# Editing a nanobody against an HNH endonuclease

The target is an HNH endonuclease from the Terrabacteria group.

Target sequence: MPMNRDLYPSNWKDIALAVKQGVKWRCEHCDRPCRRPKEDWAAFRDRLLNEEDYNWYAETADEVSDDSGLATLVERPQRFTLTVAHLDHDPSNCDRSNLKALCSGCHLAYDAEHHRKNATATRYRRREERGQLSFLAPP

Starting nanobody, numbered sequentially along the chain: QLQLVESGGGLVQAGGSMRLSCAASGFTSLTIMGWHRQAPGKQRELVAKIAGDDTYYDDSVKGRFTISRDNTKNTVYLQMNSLKVEDTAVYYCAAYQREGGEILEYWGQGTQVTVSS

The two are predicted to dock like this:
């Protein structure tokens, strides 16, 4: 099977960067600030504190209790990664109207809704084809 | 509920040092704790803040002031060195804590710091 990259134009990285820059590195769904290119995790947290984005700063980590009840801090840098979603789920359609910059969480939620809508149709096809390989995959 | 009590203020000569303490109950390592000051006739301004291991300082105090916290005593400190007359102000401890999806602000009563020449 060819790699999924063959479905993207060769200039996809430039297109995605332009979209992310156009939204000033904020999620278009939840307005979450995201890490910019070459901004390491410490620099990003400093930016949140300096800009008084305290609600978002509180999401940079979780407190997790271990088996003894001792709380530890687990950092969540992936929450602040900006991606670009194709609204019609066709990687070859890079019209700006089909592109939305979403943080990792909003992108997963968008894809999960798409997969839920397709699961009913896929269940009928999978009964005929005897596989489950594609029902979580993008079209 | 977070409660804040400052201590350590008073009179000090220019060039001297002083440490402010802010005892707090109920904060976590993600609670943003900080110090603000208000000089006579001026608006209150941020001096320093700390969250986890992350610190921020106003440019006017960098290299002279150090903010730290001791989670075992639930206390935040402001070590003030090389004090200047313009550091004279009421210093307030503040905390910003996420509760129920929003950030709530908590303030202490303030402690006077007076730097004499």
């Amino acid at each position: 099977m060819p790699m999924n990259r063959d479905l993207y134009p060769s200039n996809w990285k430039d297109i995605a960067l332009a979209v992310k820059q156009g939204v000033k590195w904020r999620c278009e769904h939840c307005d979450r600030p995201c890490r910019r290119p070459k901004e390491d995790w410490a620099a990003f947290r400093d930016r949140l504190l300096n800009e008084e984005d305290y609600n978002w700063y509180a999401e940079t980590a979780d407190e997790v209790s271990d088996d003894s009840g001792l709380a530890t801090l687990v950092e969540r840098p992936q929450r602040f990664t900006l991606t670009v979603a194709h609204l019609d789920h066709d990687p070859s359609n890079c019209d700006r109207s089909n592109l939305k910059a979403l943080c990792s969480g909003c992108h997963l939620a968008y894809d999960a809704e798409h997969h839920r809508k397709n699961a009913t149709a896929t269940r009928y096809r999978r009964r005929e084809e005897r596989g489950q390989l594609s029902f979580l995959a993008p079209p | 509920q977070l409660q804040l009590v400052e201590s350590g203020g008073g009179l000090v000569q220019a060039g001297g040092s002083m440490r402010l303490s802010c005892a707090a109950s109920g904060f976590t390592s993600l609670t943003i704790m900080g110090w603000h000051r208000q000089a006579p006739g001026k608006q209150r301004e941020l001096v320093a803040k700390i969250a986890g291991d992350d610190t921020y300082y106003d440019d006017s105090v960098k290299g002279r002031f150090t903010i730290s916290r001791d989670n075992t005593k639930n206390t935040v400190y402001l070590q003030m060195n090389s004090l200047k007359v313009e550091d004279t102000a009421v210093y307030y401890c503040a905390a910003y804590q996420r509760e129920g999806g929003e950030i709530l602000e908590y303030w202490g009563q303030g402690t006077q710091v007076t730097v004499s020449s």

Every structure and effect on binding described here comes from computation, not experiment.

## 1. I32V+Y56K

Relative to the starting design, I32V+Y56K makes the nanobody a better predicted binder. In CDR1, V32 keeps isoleucine's contacts with target Y54 and Y57 and adds L49. In CDR2, Y56 only grazes target N50, whereas K56 hydrogen-bonds to it, lies against L49 and forms a salt bridge with D46. The new charge pair is a plausible source of the gain, though neither edit is tried alone. This mutant becomes the parent.

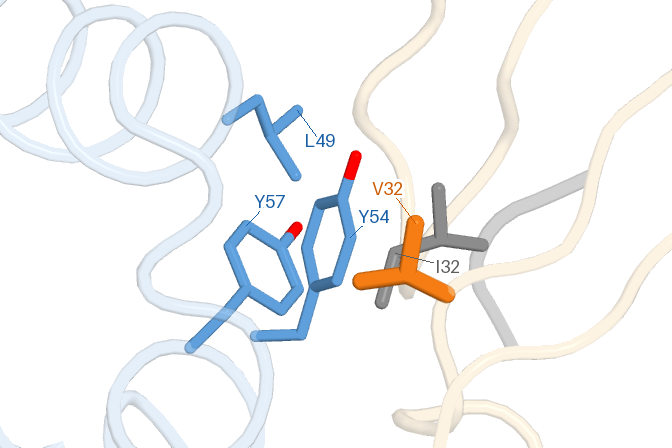
I32V beside target L49, Y54 and Y57, with the old side chain gray, the new one orange and target residues blue. Dashes in these pictures mark polar contacts in a single prediction; the text goes by what most predictions agree on, which may be fewer bonds.

## 2. G52I

Predicted binding after G52I is much weaker. The parent's G52, in CDR2, just brushes target Y57 and L73, and the mutant cannot be placed reliably. A branched side chain may crowd this spot, or the loop may need glycine's flexibility.

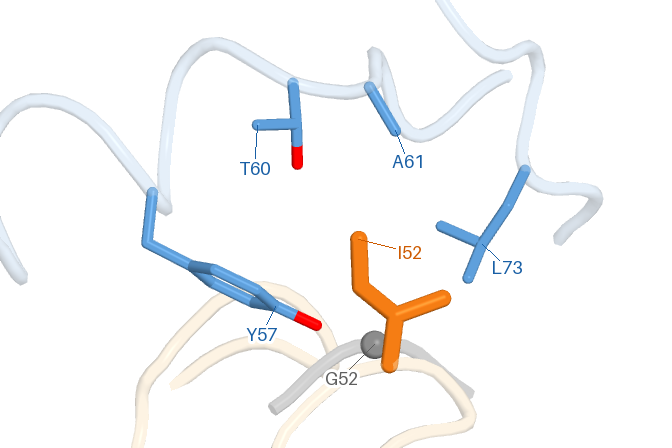
G52I with target Y57, T60, A61 and L73.

## 3. L30N+K56H

If L30N+K56H is tested, it is expected to come out far behind the parent. No dependable complex emerges. Asparagine probably replaces leucine poorly against target A58, A61 and L73, while the shorter, mostly neutral histidine is unlikely to preserve the salt bridge to target D46.

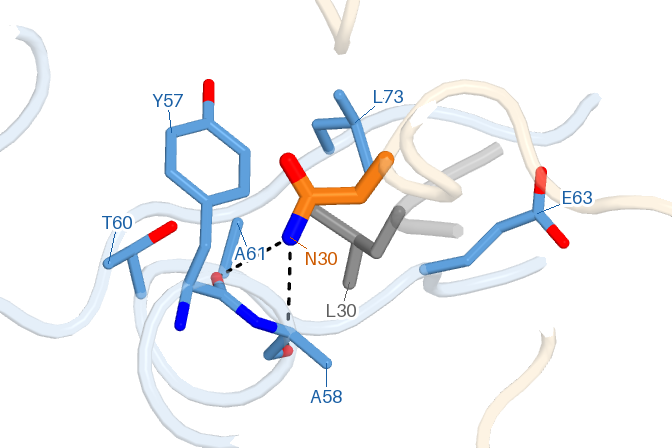
L30N with target Y57, A58, A61 and L73.

## 4. G52Q

For this binder, G52Q hinders predicted binding. Glutamine rests against target Y57 and L73 and hydrogen-bonds to Y57, but binder S29 loses its hydrogen bond to target E63. Filling the space beside glycine may come at the expense of the neighboring loop.

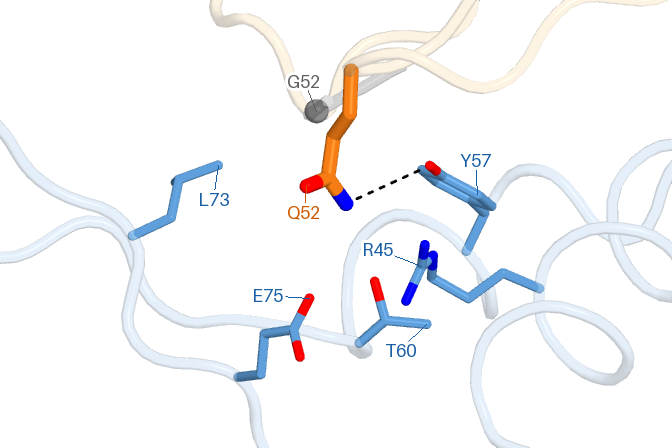
G52Q near target Y57, T60 and L73.

## 5. S29I

Modelled binding strength for S29I is higher than for the parent. In CDR1, serine offers only a hydrogen bond to target E63. Isoleucine bonds to E63 through the backbone and also nestles against the target's strand residues E63, A71 and L73. Burying more nonpolar surface likely explains the gain, and S29I is carried forward.

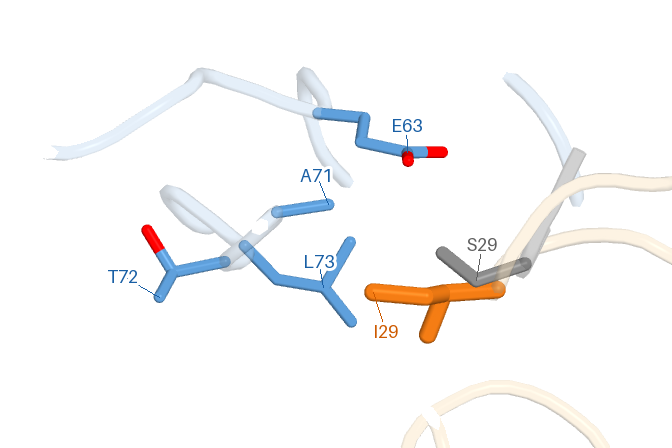
S29I with target E63, A71, T72 and L73.

## 6. I29D+D54E

I29D+D54E is flagged in the prediction as probably far looser than the parent, with no reliable binding arrangement. D29 would put a negative charge beside target E63, where isoleucine packs. E54 keeps aspartate's charge, but its extra length may disturb the salt bridge to target R45 and the hydrogen bond to Y57.

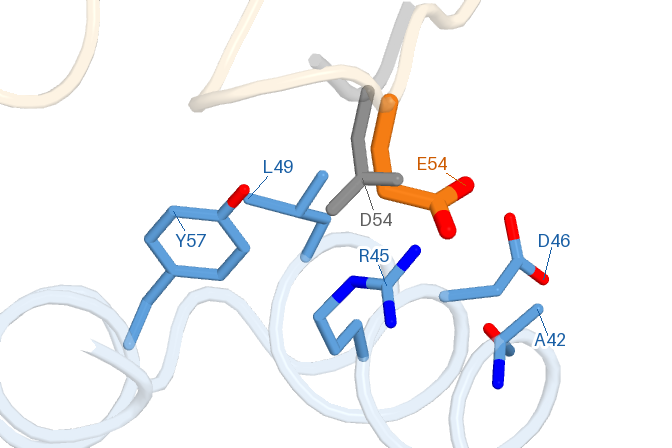
D54E, laid onto the parent's pose, with target R45, D46, L49 and Y57.

## 7. Y96F+R98V

Relative to the parent, Y96F+R98V makes the nanobody a better predicted binder. In CDR3, F96 leans on target Y54 as tyrosine does, suggesting that the hydroxyl is dispensable. V98 gives up arginine's salt bridge to target E59 and hydrogen bond to the N55 backbone, and sits against N55 and A58. Compact nonpolar contact may suit this helical stretch, though the edits' effects cannot be separated. Both join the parent.

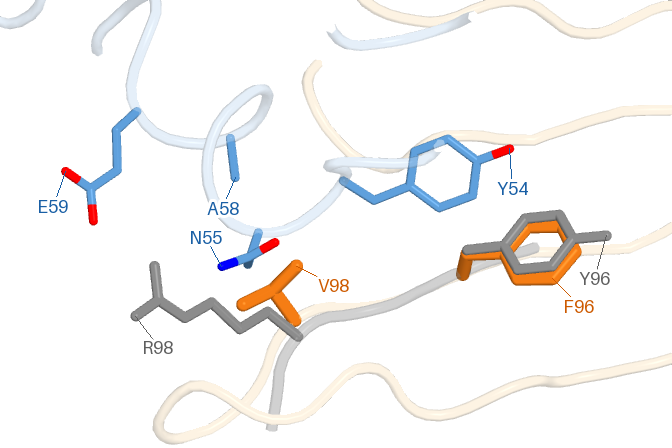
Y96F+R98V with target Y54, N55, A58 and E59.

## 8. D54E+V98E

Computed binding after D54E+V98E is much weaker, and the mutant's placement is uncertain. E54 again lengthens a side chain fitted against target R45 and Y57. E98 brings a negative charge near target E59, which may repel it.

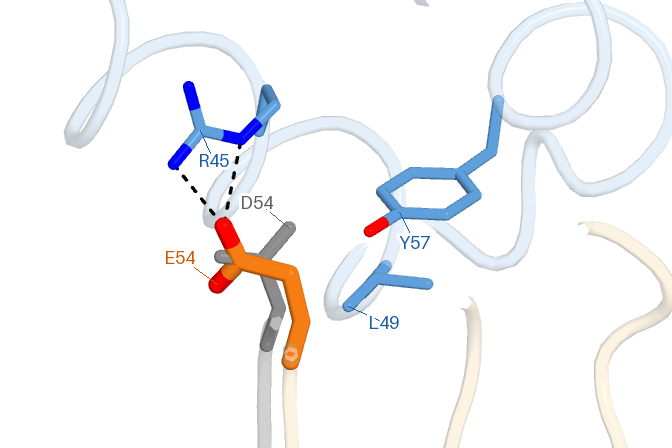
D54E with target R45, L49 and Y57.

## 9. L30N+G52Y

If tested, L30N+G52Y is expected to fall far behind the parent. N30 retains target A58 but loses A61 and L73. Y52 now touches those residues and Y57, and hydrogen-bonds to the A58 backbone, while binder I29 loses its backbone bond to target E63. Tyrosine's new contacts apparently cannot make up for a loosened CDR1.

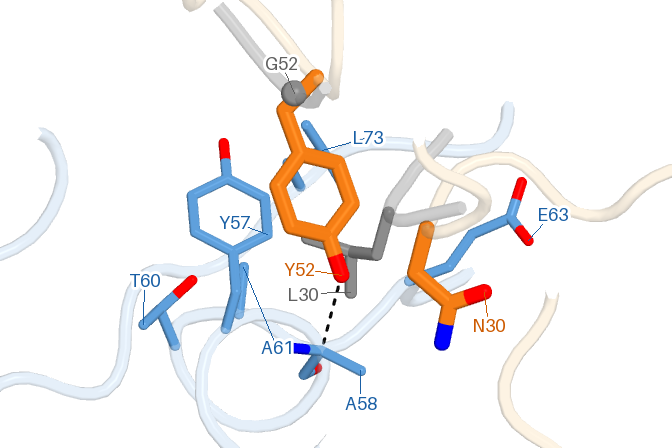
L30N+G52Y with target Y57, A58, A61, E63 and L73.

## 10. V32Y

For this binder, V32Y severely hinders predicted binding. The parent's valine sits against target Y54, and the mutant yields no trustworthy complex. A tyrosine ring is probably too large for the space.

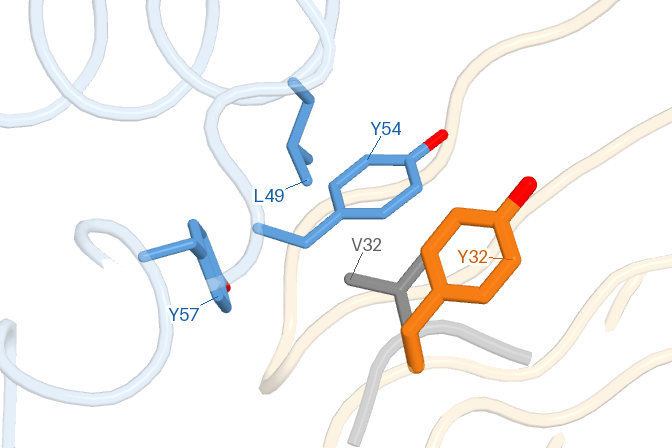
V32Y, laid onto the parent's pose, with target L49, Y54 and Y57.

## 11. I103F

Modelled binding strength for I103F is lower than for the parent. Either side chain at this CDR3 position touches target Y54, and binder K56 even gains packing against target N50. The contacts do not explain the decline.

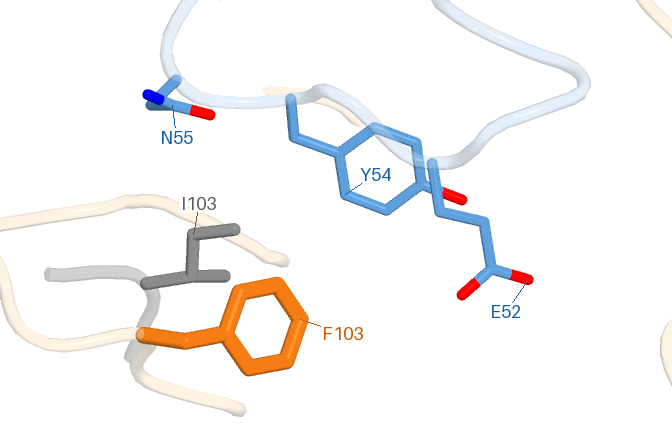
I103F with target E52, Y54 and N55.

## 12. L30K+F96R

The prediction flags L30K+F96R as probably much looser than the parent, and gives no credible pose. Both edits put positive charges on nonpolar contacts: L30 faces target A58, A61 and L73, and F96 faces target Y54. Stripping water from those charges is likely to be costly.

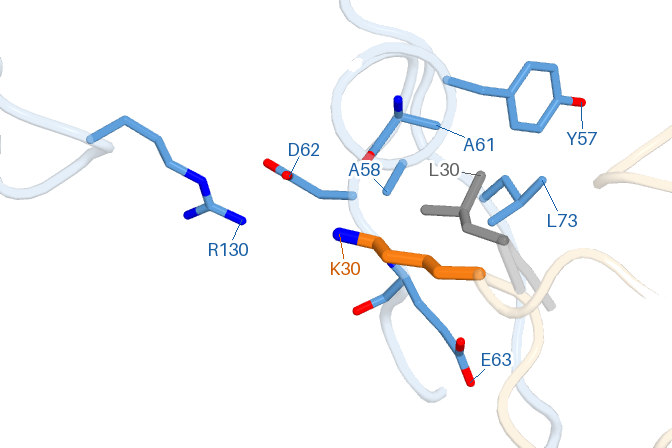
L30K, laid onto the parent's pose, with target A58, A61, E63 and L73.

## 13. I29L+L30V

Relative to the parent, I29L+L30V gives a roughly equivalent predicted binder. L29 keeps the backbone bond to target E63 and trades packing against E63 for A71. V30 holds target A58 and L73 but no longer reaches A61. This patch seems to tolerate modest aliphatic swaps, but without a gain the parent is kept.

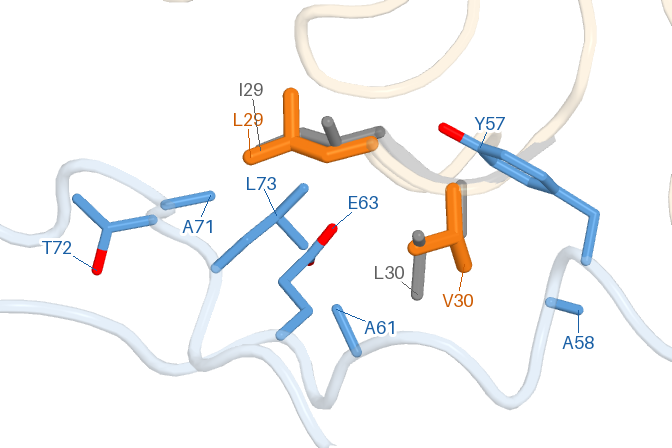
I29L+L30V with target A58, A61, E63, A71, T72 and L73.

## 14. V32Y+K56V

Predicted binding after V32Y+K56V is much weaker, with no well-defined complex. V32Y is already damaging alone, so the share due to K56V is unknown. Valine cannot, however, reproduce lysine's salt bridge to target D46 or its hydrogen bond to N50.

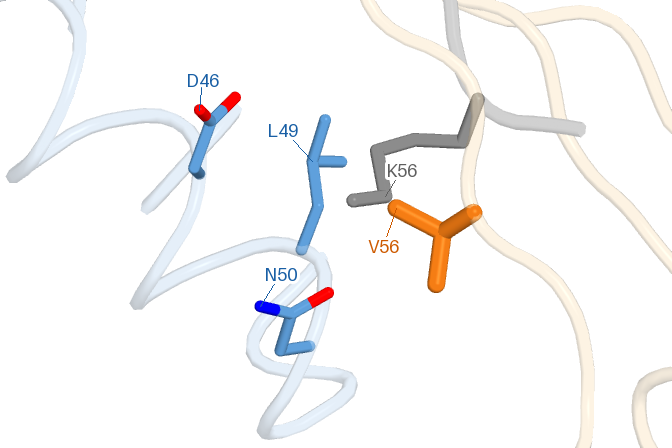
K56V with target D46, L49 and N50.

## 15. A51D

If A51D is tested, it is expected to trail the parent by a wide margin. In CDR2, A51 presses against target Y57 and hydrogen-bonds to it through the backbone. The mutant has no convincing fit, plausibly because it would bury a larger, charged group beside that ring.

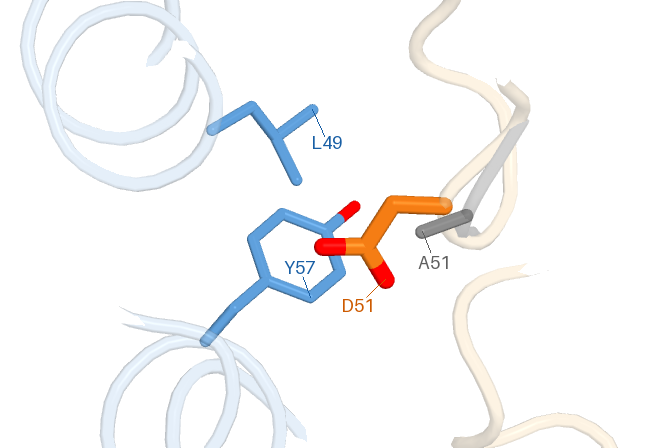
A51D, laid onto the parent's pose, with target L49 and Y57.

## 16. G52Y

On its own, G52Y hinders predicted binding. Tyrosine packs against target L73, which glycine only skims, but binder I29 loses both its backbone bond and its packing with target E63. As with glutamine, added bulk seems to unsettle CDR1. The decline is smaller than for L30N+G52Y, suggesting that L30N adds its own cost there.

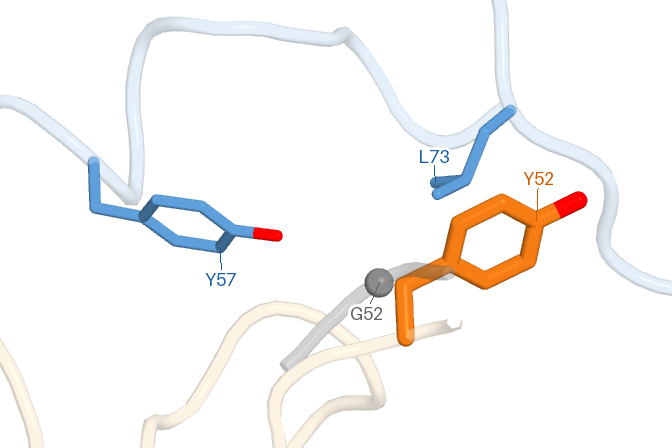
G52Y with target Y57 and L73.

## 17. V32I+D54A

Computed binding strength for V32I+D54A is far lower than for the parent. I32 still touches target Y54, but A54 loses the salt bridge to target R45 and the hydrogen bond to Y57. Binder K56 also parts from target D46 and L49. Losing this polar network is the likelier cause, although D54A is not tried alone.

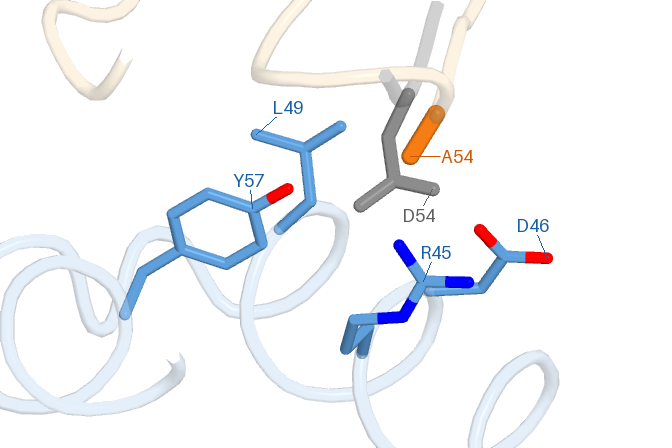
D54A with target R45, D46, L49 and Y57.

## What this target wants from a binder

The best design carries S29I+I32V+Y56K+Y96F+R98V. It is predicted to bind far better than the start, with a confidently modelled interface.

Final sequence: QLQLVESGGGLVQAGGSMRLSCAASGFTILTVMGWHRQAPGKQRELVAKIAGDDTKYDDSVKGRFTISRDNTKNTVYLQMNSLKVEDTAVYYCAAFQVEGGEILEYWGQGTQVTVSS

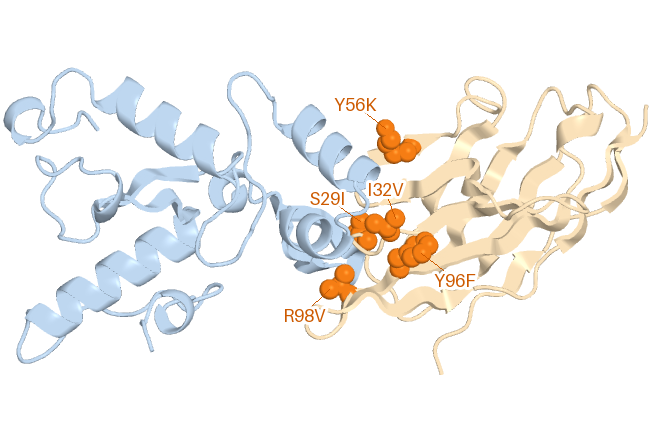
The final complex, with the target pale blue, the binder pale orange and side chains that differ from the start as orange spheres.

In CDR1, the predictions favor aliphatic side chains at 29 and 30, covering the target patch around A58, E63 and L73, and a compact residue such as valine at 32 against target Y54.

In CDR2, they favor complementary charges with the right reach: binder D54 for target R45, and binder K56 for target D46. A small A51 fits against target Y57, and glycine beats every replacement tried at 52. Binder K49 hydrogen-bonds to target L49 and Y54, though no mutant probes its importance.

In CDR3, they favor nonpolar contacts, with F96 and I103 against target Y54 and V98 against target N55 and A58.

They disfavor aromatic rings at binder positions 32, 52 and 103, and aspartate at 51. Mutants that replace D54 or K56, or put polar or charged residues at 29, 30, 96 or 98, also fare poorly, although that evidence comes from paired edits.